Student: The target is an SRPBCC family protein from Breznakia.

Target sequence: MAKVSIKQSVSCDIKDVWDVLLAVDKYPTWRSDVEKVEVVSDQVFIEYAKGGIATTFTVCVKDACTRWEFDIDNKMIQGHWVGLLKDKRSHTELEFTEDITPKKWYMKPFVKSFLMKTQKQFMADLVAYIK

Starting minibinder: MSLREEVRAFLREFIRFIRELLEIIRRHRDDDDDDDDDEDLLEFIRFLIEFYGRHFRRLLRRHAQ

Co-folded model of the target and the binder:
């Protein structure tokens, strides 16, 4: 298992940041790593990566403008993501935490690097979009 | 960080991952458990190559301006 937390301050209203995060169907328009998103239900969506891999996200916590959590599953990994938002009036503080467990032994040496790179890219894309 | 510094850091990491990958391939050849594992391993190798390729191209694009 690999686990990474990233903190970021953004000069954007917390409700606007929340709305951007929850609009999963818009992810292909601004996220570098997402080709397509399929919304299956209120709690389940599927991301198709530009490498072709489909990942299922199952929402388990959704506290408006505060906390969003989902389970992650695809043929290579399983994991969990927690997004925390805190209103600081002049800015919004974000803390995104993700853990991933590989399904195959040969994936173990690469999991941490993959997680760090994808988390950093996601945050960079978010910051660039909400500027 | 300068382009030179970022390219060096990328190359260090990429070479390390190539070494890990070669070790995995060597172990897999010695451990004849399942033909489905061969297909899964090849798919994973393709994913890694494409993933690191995209990452490198993004690095170059950031410095093109």
């Amino acid at each position: 298992m690999a686990k990474v937390s990233i903190k970021q301050s953004v000069s954007c209203d917390i409700k606007d940041v929340w709305d951007v995060l929850l609009a999963v169907d818009k992810y292909p328009t601004w996220r570098s790593d997402v080709e397509k998103v399929e919304v299956v239900s209120d709690q389940v969506f599927i991301e198709y990566a530009k490498g072709g891999i489909a990942t299922t996200f199952t929402v388990c916590v959704k506290d408006a403008c505060t906390r969003w959590e989902f389970d992650i599953d695809n043929k290579m990994i399983q994991g969990h993501w927690v997004g925390l938002l805190k209103d600081k009036r002049s800015h919004t503080e974000l803390e995104f935490t993700e853990d991933i467990t590989p399904k195959k032994w040969y994936m173990k040496p690469f999991v941490k690097s993959f997680l760090m790179k994808t988390q950093k890219q996601f945050m960079a894309d978010l910051v660039a979009y909400i500027k | 960080m300068s382009l030179r510094e970022e390219v060096r850091a990328f190359l260090r990491e990429f070479i390390r991952f190539i070494r890990e990958l070669l070790e995995i391939i060597r172990r897999h050849r010695d451990d004849d458990d399942d033909d489905d594992d061969d297909e899964d391993l090849l798919e994973f190798i393709r994913f890694l190559i494409e993933f690191y390729g995209r990452h490198f191209r993004r690095l170059l694009r950031r410095h093109a301006q």

All structures and binding effects here are computed predictions, not experimental measurements.

What does the binder substitution L48Y do?

Tutor: Expected affinity is about the same, so the starting design stays. In the binder's second helix, L48 rests against the target's F110. Tyrosine keeps that contact, hydrogen bonds to the F110 backbone and reaches target F114. However, binder Y52 loses its hold on target S113 and K117, so gains and losses may cancel.

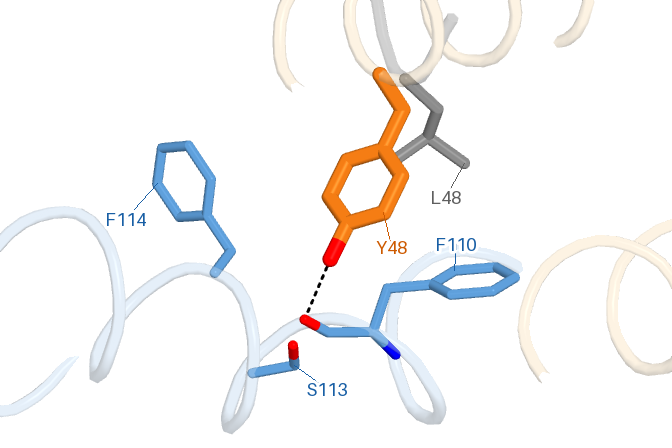
L48Y beside target F110, S113 and F114, with the old side chain gray, the new one orange and target residues blue. The close-ups each come from a single predicted structure, whose polar contacts are dashed; the text goes by what most predictions agree on, which may be fewer bonds.

Student: What about L41D, E43Q and R58I together?

Tutor: The modelled interface deteriorates sharply, and the candidate cannot be placed reliably on the target. In the starting design's second helix, L41 lies against target Y106, E43 forms a salt bridge with target K75, and R58 pairs with target D33 while touching S32 and Q121. Removing those charge pairs and putting an acid at a hydrophobic contact could each hurt, but the effects cannot be separated.

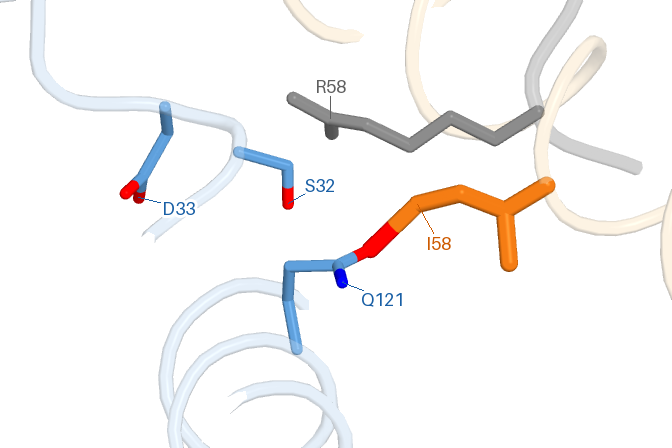
R58I with target S32, D33 and Q121.

Student: How does F10L fare?

Tutor: It is expected to enhance affinity, giving a new best design so far. F10, in the binder's first helix, has no consistent target contact, and leucine only grazes target K117. Elsewhere, binder D40 settles against target K104 and binder R58 gains a hydrogen bond to target S32, while some other contacts disappear. These shifts do not clearly explain the gain.

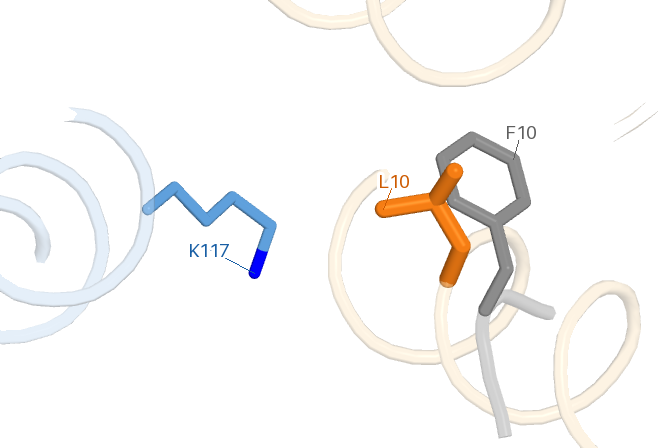
F10L near target K117.

Student: With L10 carried forward, what do F17W and F44V do?

Tutor: They are expected to reduce affinity greatly, and no dependable bound arrangement emerges. Binder F17 normally meets target F110 and S113, while binder F44 nestles among target M76, Y106, M107 and F110. Valine may be too short to cover that hydrophobic patch, or tryptophan may crowd its neighbours.

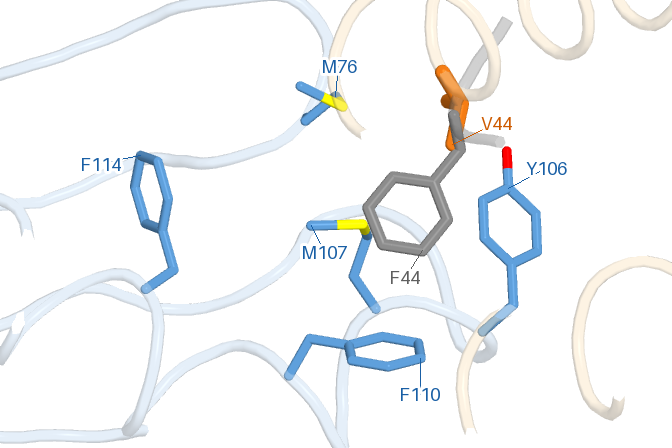
F44V among target M76, Y106, M107, F110 and F114.

Student: And F17I with L21V?

Tutor: The modelled interface improves, and this candidate becomes the best design so far. Both first-helix side chains get smaller but stay hydrophobic. I17 keeps target F110 and gives up S113, while position 21 moves from target F110 to P109. Binder H28 now reaches target W105, and binder F47 reaches F110. Less bulk may let the helices settle better, though neither substitution can be credited alone.

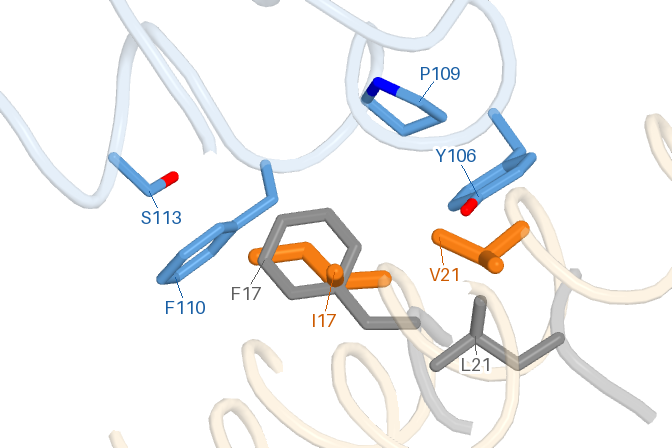
F17I and L21V with target Y106, P109, F110 and S113.

Student: What happens when H28K is added to that design?

Tutor: The modelled interface holds about level, and the substitution is not kept. Lysine lies against target W105 much as histidine does, which suggests that this first-helix contact does not require a ring.

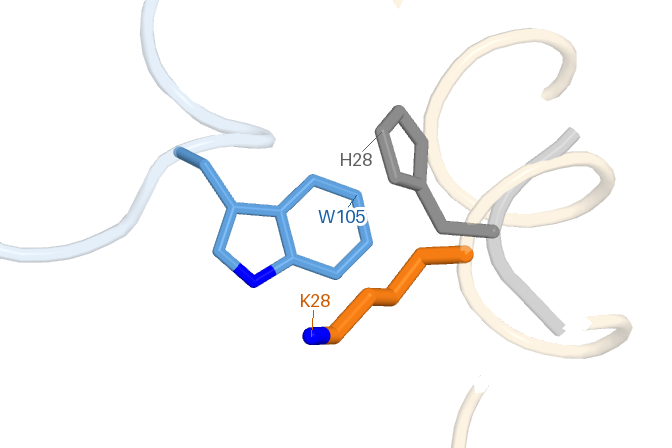
H28K beside target W105.

Student: How about I17V and D40L?

Tutor: This pair is expected to reduce affinity substantially. Binder V17 still touches target F110. In the second helix, L40 contacts target K75, K104 and M107 but cannot make aspartate's salt bridge to K104. An acid plausibly suits this lysine-rich edge better than a hydrophobic side chain, although trimming position 17 may also cost something.

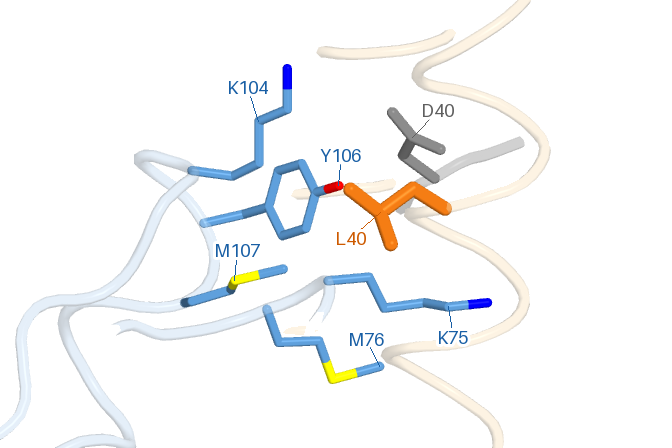
D40L with target K75, M76, K104, Y106 and M107.

Student: What comes of combining V21L, D34S and R58L?

Tutor: The modelled interface deteriorates markedly. Binder position 21 shifts from target P109 back to F110, and loop position 34 has no stable contact before or after. Binder L58 touches target S32 but loses arginine's hydrogen bond to that residue's backbone, its salt bridge with D33 and its contact with Q121. Those losses are a likely cause, though not an isolated one.

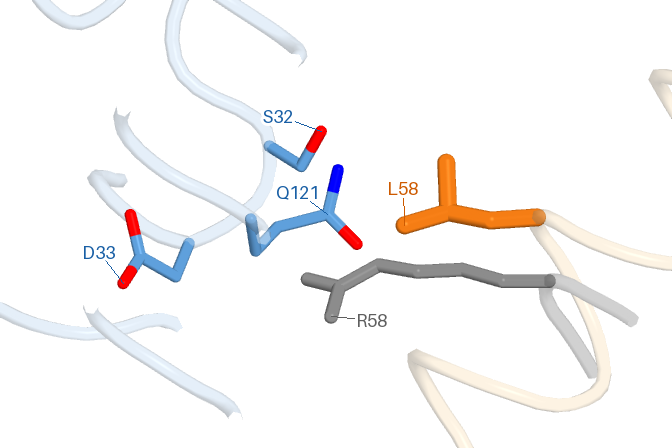
R58L with target S32, D33 and Q121.

Student: Suppose the substitutions are I25M, F44Y and Y52L?

Tutor: They are expected to reduce affinity severely, leaving the binder's placement uncertain. Beforehand, binder I25 touches target W105 and Y106, binder F44 covers the hydrophobic patch around target M107, and binder Y52 meets target F110 and K117. Burying a hydroxyl at position 44 could be costly, but either accompanying substitution could also disturb the fit.

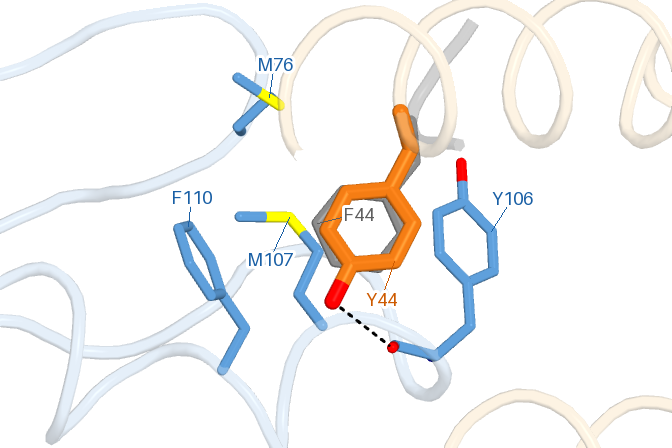
F44Y among target M76, Y106, M107 and F110.

Student: What does E13K do by itself?

Tutor: The modelled interface deteriorates drastically, with no trustworthy bound structure. E13, in the binder's first helix, forms a salt bridge with target K117. Lysine would put like charges together, so attraction probably turns into repulsion. Here the loss can be traced to a single position.

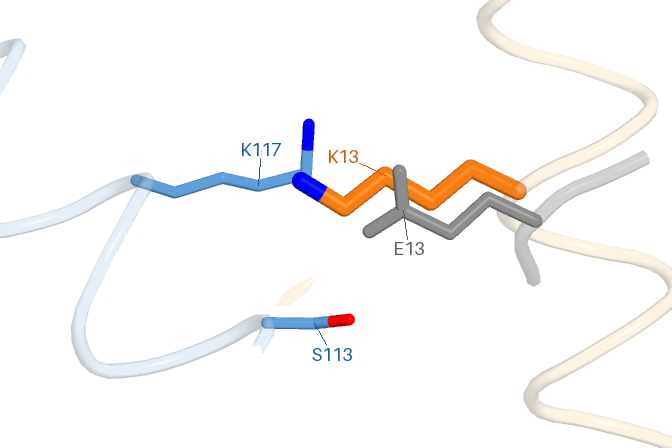
E13K with target S113 and K117, the variant laid onto the earlier design's pose.

Student: And E20Y together with D40L?

Tutor: This candidate is expected to reduce affinity by a wide margin, and its contacts cannot be read with confidence. Binder E20 ordinarily rests on target P109, and binder D40 pairs with target K104. Another poor result with D40L adds to the suspicion that the acid matters, but a bulky tyrosine at position 20 may contribute.

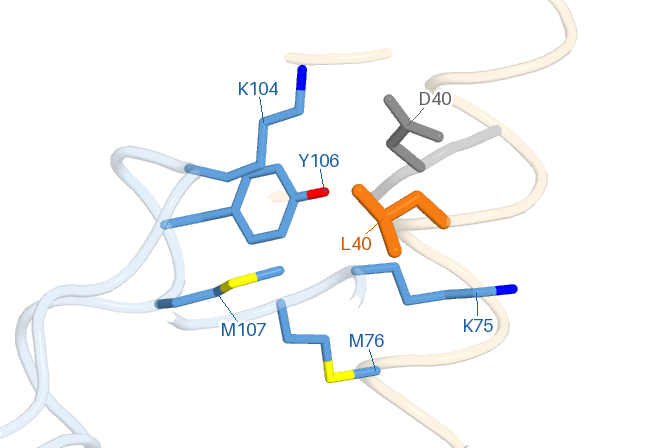
D40L near target K75, M76, K104, Y106 and M107.

Student: What about D34S alone?

Tutor: Expected affinity is essentially unchanged, so D34 stays. Neither side chain at this binder loop position makes lasting contact with the target. That suggests the earlier loss with V21L, D34S and R58L arises mainly from the other substitutions.

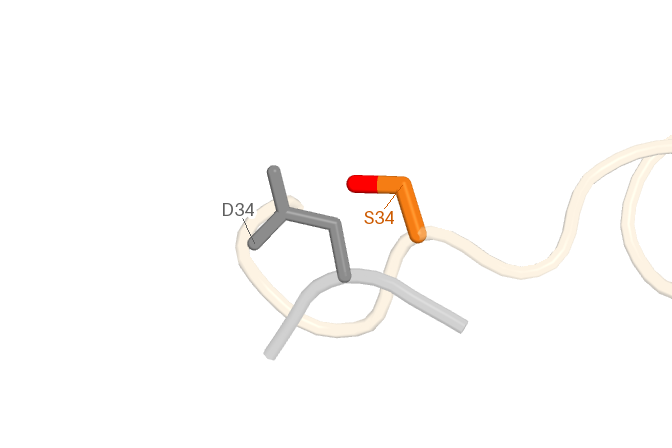
D34S, with no target residue close enough to be drawn.

Student: How do H28N, F47M and F51Y work out?

Tutor: The modelled interface deteriorates considerably. Binder N28 only brushes target W105. In the second helix, M47 keeps target M76 and F110 but loses I53 and F114, while Y51 keeps target F110 and F114 but loses K117 and T118. The salt bridge from binder R58 to target D33 also goes. The phenylalanines seem to cover this largely nonpolar surface better, though each substitution's share is unknown.

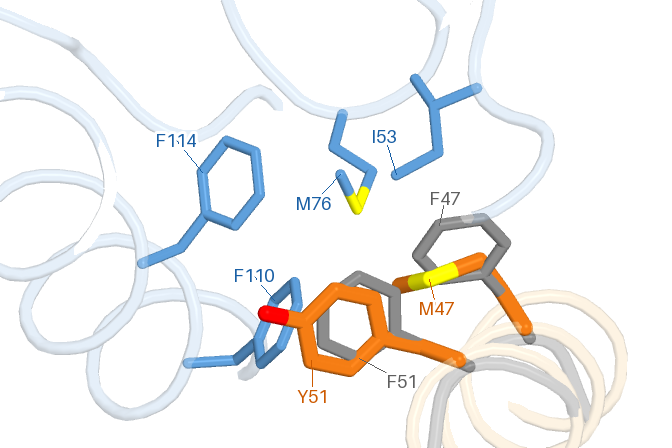
F51Y and F47M with target I53, M76, F110 and F114, the old binder laid onto the new pose.

Student: What is predicted for L10Q with H28M?

Tutor: Together they are expected to reduce affinity strongly. Binder M28 retains the contact with target W105. Where binder L10 only skims target K117, glutamine hydrogen bonds to it, but binder E13 loses its salt bridge to that lysine. Glutamine may be displacing a more valuable partner, although H28M cannot be ruled out.

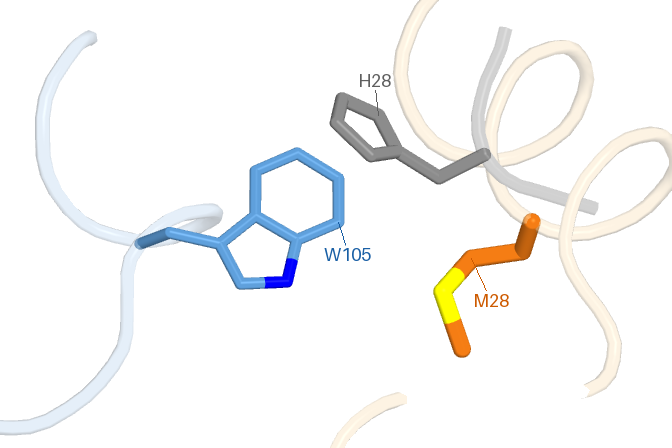
H28M beside target W105, the old binder laid onto the new pose.

Student: What about V21L, I24E and H55Q?

Tutor: The modelled interface improves, and all three enter the best design so far. Binder position 21 moves from target P109 to Y106. Binder E24 keeps target W105 and P109 while giving up Y106, and binder Q55 touches target K117 as histidine does. Binder R16 gains a hydrogen bond to target S113, though binder D37 loses its salt bridge to target K104. The contacts single out no cause. Since V21L also appears in a much poorer candidate, its value may depend on its neighbours.

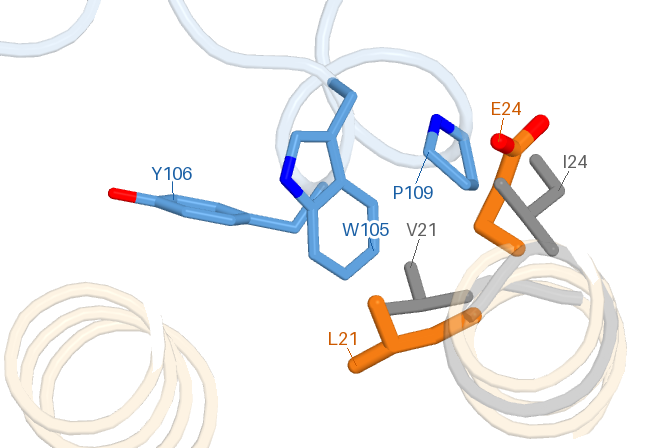
I24E and V21L with target W105, Y106 and P109.

Student: Starting from that design, what does Y52K do?

Tutor: It is expected to reduce affinity steeply. The second-helix tyrosine lies against target F110 and K117, whereas lysine finds no lasting partner. The links from binder E13 to target K117 and from binder R16 to target S113 vanish too. A flexible, positive side chain is probably a poor replacement for a ring between a phenylalanine and a lysine.

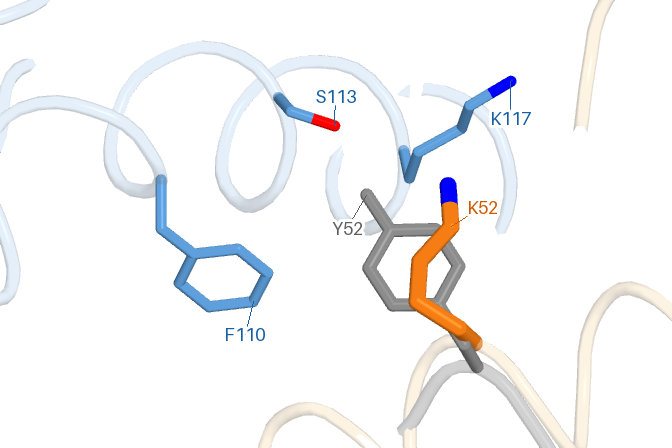
Y52K with target F110, S113 and K117.

Student: And R29A?

Tutor: The modelled interface is neither clearly better nor worse, and R29 is retained. This first-helix position does not consistently engage the target as either arginine or alanine, which may explain its tolerance.

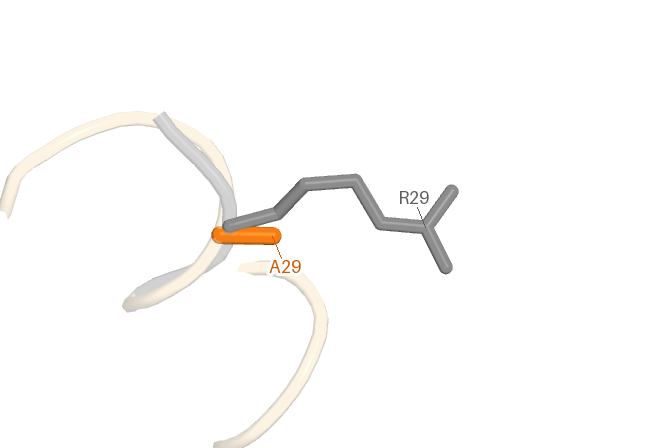
R29A, with no target residue near enough to be shown.

Student: How does I18S with R58L compare?

Tutor: It is expected to reduce affinity. Binder position 18 has no stable target contact either way. L58 gives up the salt bridge to target D33 and scarcely reaches Q121. That fits the other candidates lacking R58, although serine might also weaken the binder's first helix.

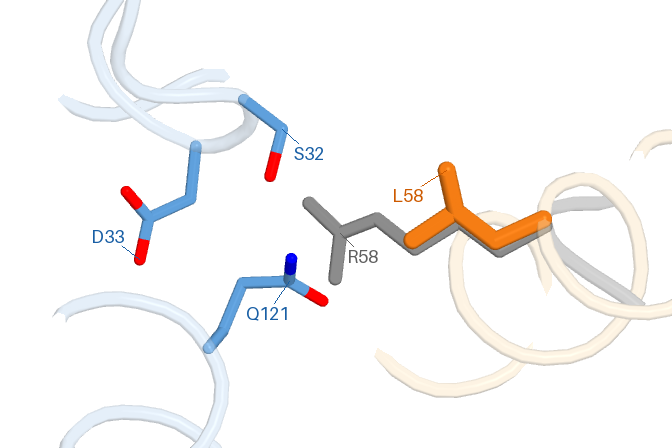
R58L beside target S32, D33 and Q121.

Student: Which design is best overall?

Tutor: The one carrying F10L, F17I, I24E and H55Q, with position 21 back at its original leucine. Its interface is confidently predicted, and these substitutions together are expected to enhance affinity greatly over the start.

Final sequence: MSLREEVRALLREFIRIIRELLEEIRRHRDDDDDDDDDEDLLEFIRFLIEFYGRQFRRLLRRHAQ

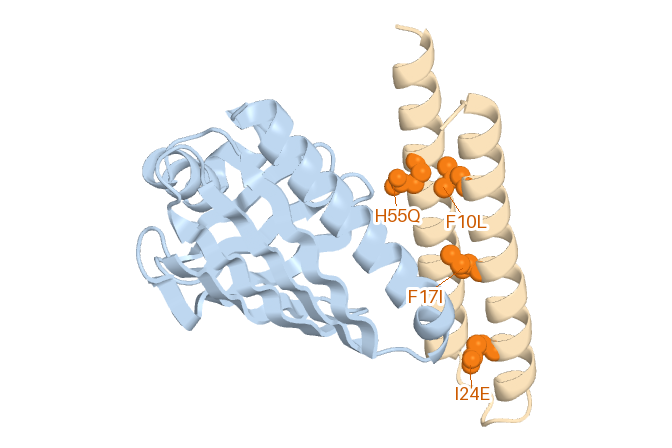
The whole final complex, with the target pale blue, the binder pale orange and side chains that differ from the start as orange spheres.

Student: So what does this target want from a binder?

Tutor: The predictions favor a hydrophobic centre over target M76, Y106, F110 and F114. The binder covers it with aromatic F44, F47, F51 and Y52, supported by aliphatic I17, L21, L41 and L48, with tyrosine tolerated at 48. Binder E20, E24, I25 and H28 line the edge formed by target W105 and P109, and leucine is preferred to phenylalanine at binder position 10.

Around that centre, they favor complementary charges: acids at binder positions 13, 40 and 43 facing target K117, K104 and K75, and arginine at 58 facing target D33. The clearest things to avoid are lysines at binder positions 13 and 52, each damaging by itself in the predictions. Candidates that remove the other charge pairs or replace the second helix's F44, F47 and F51 also fare poorly, though that evidence comes only from combined substitutions.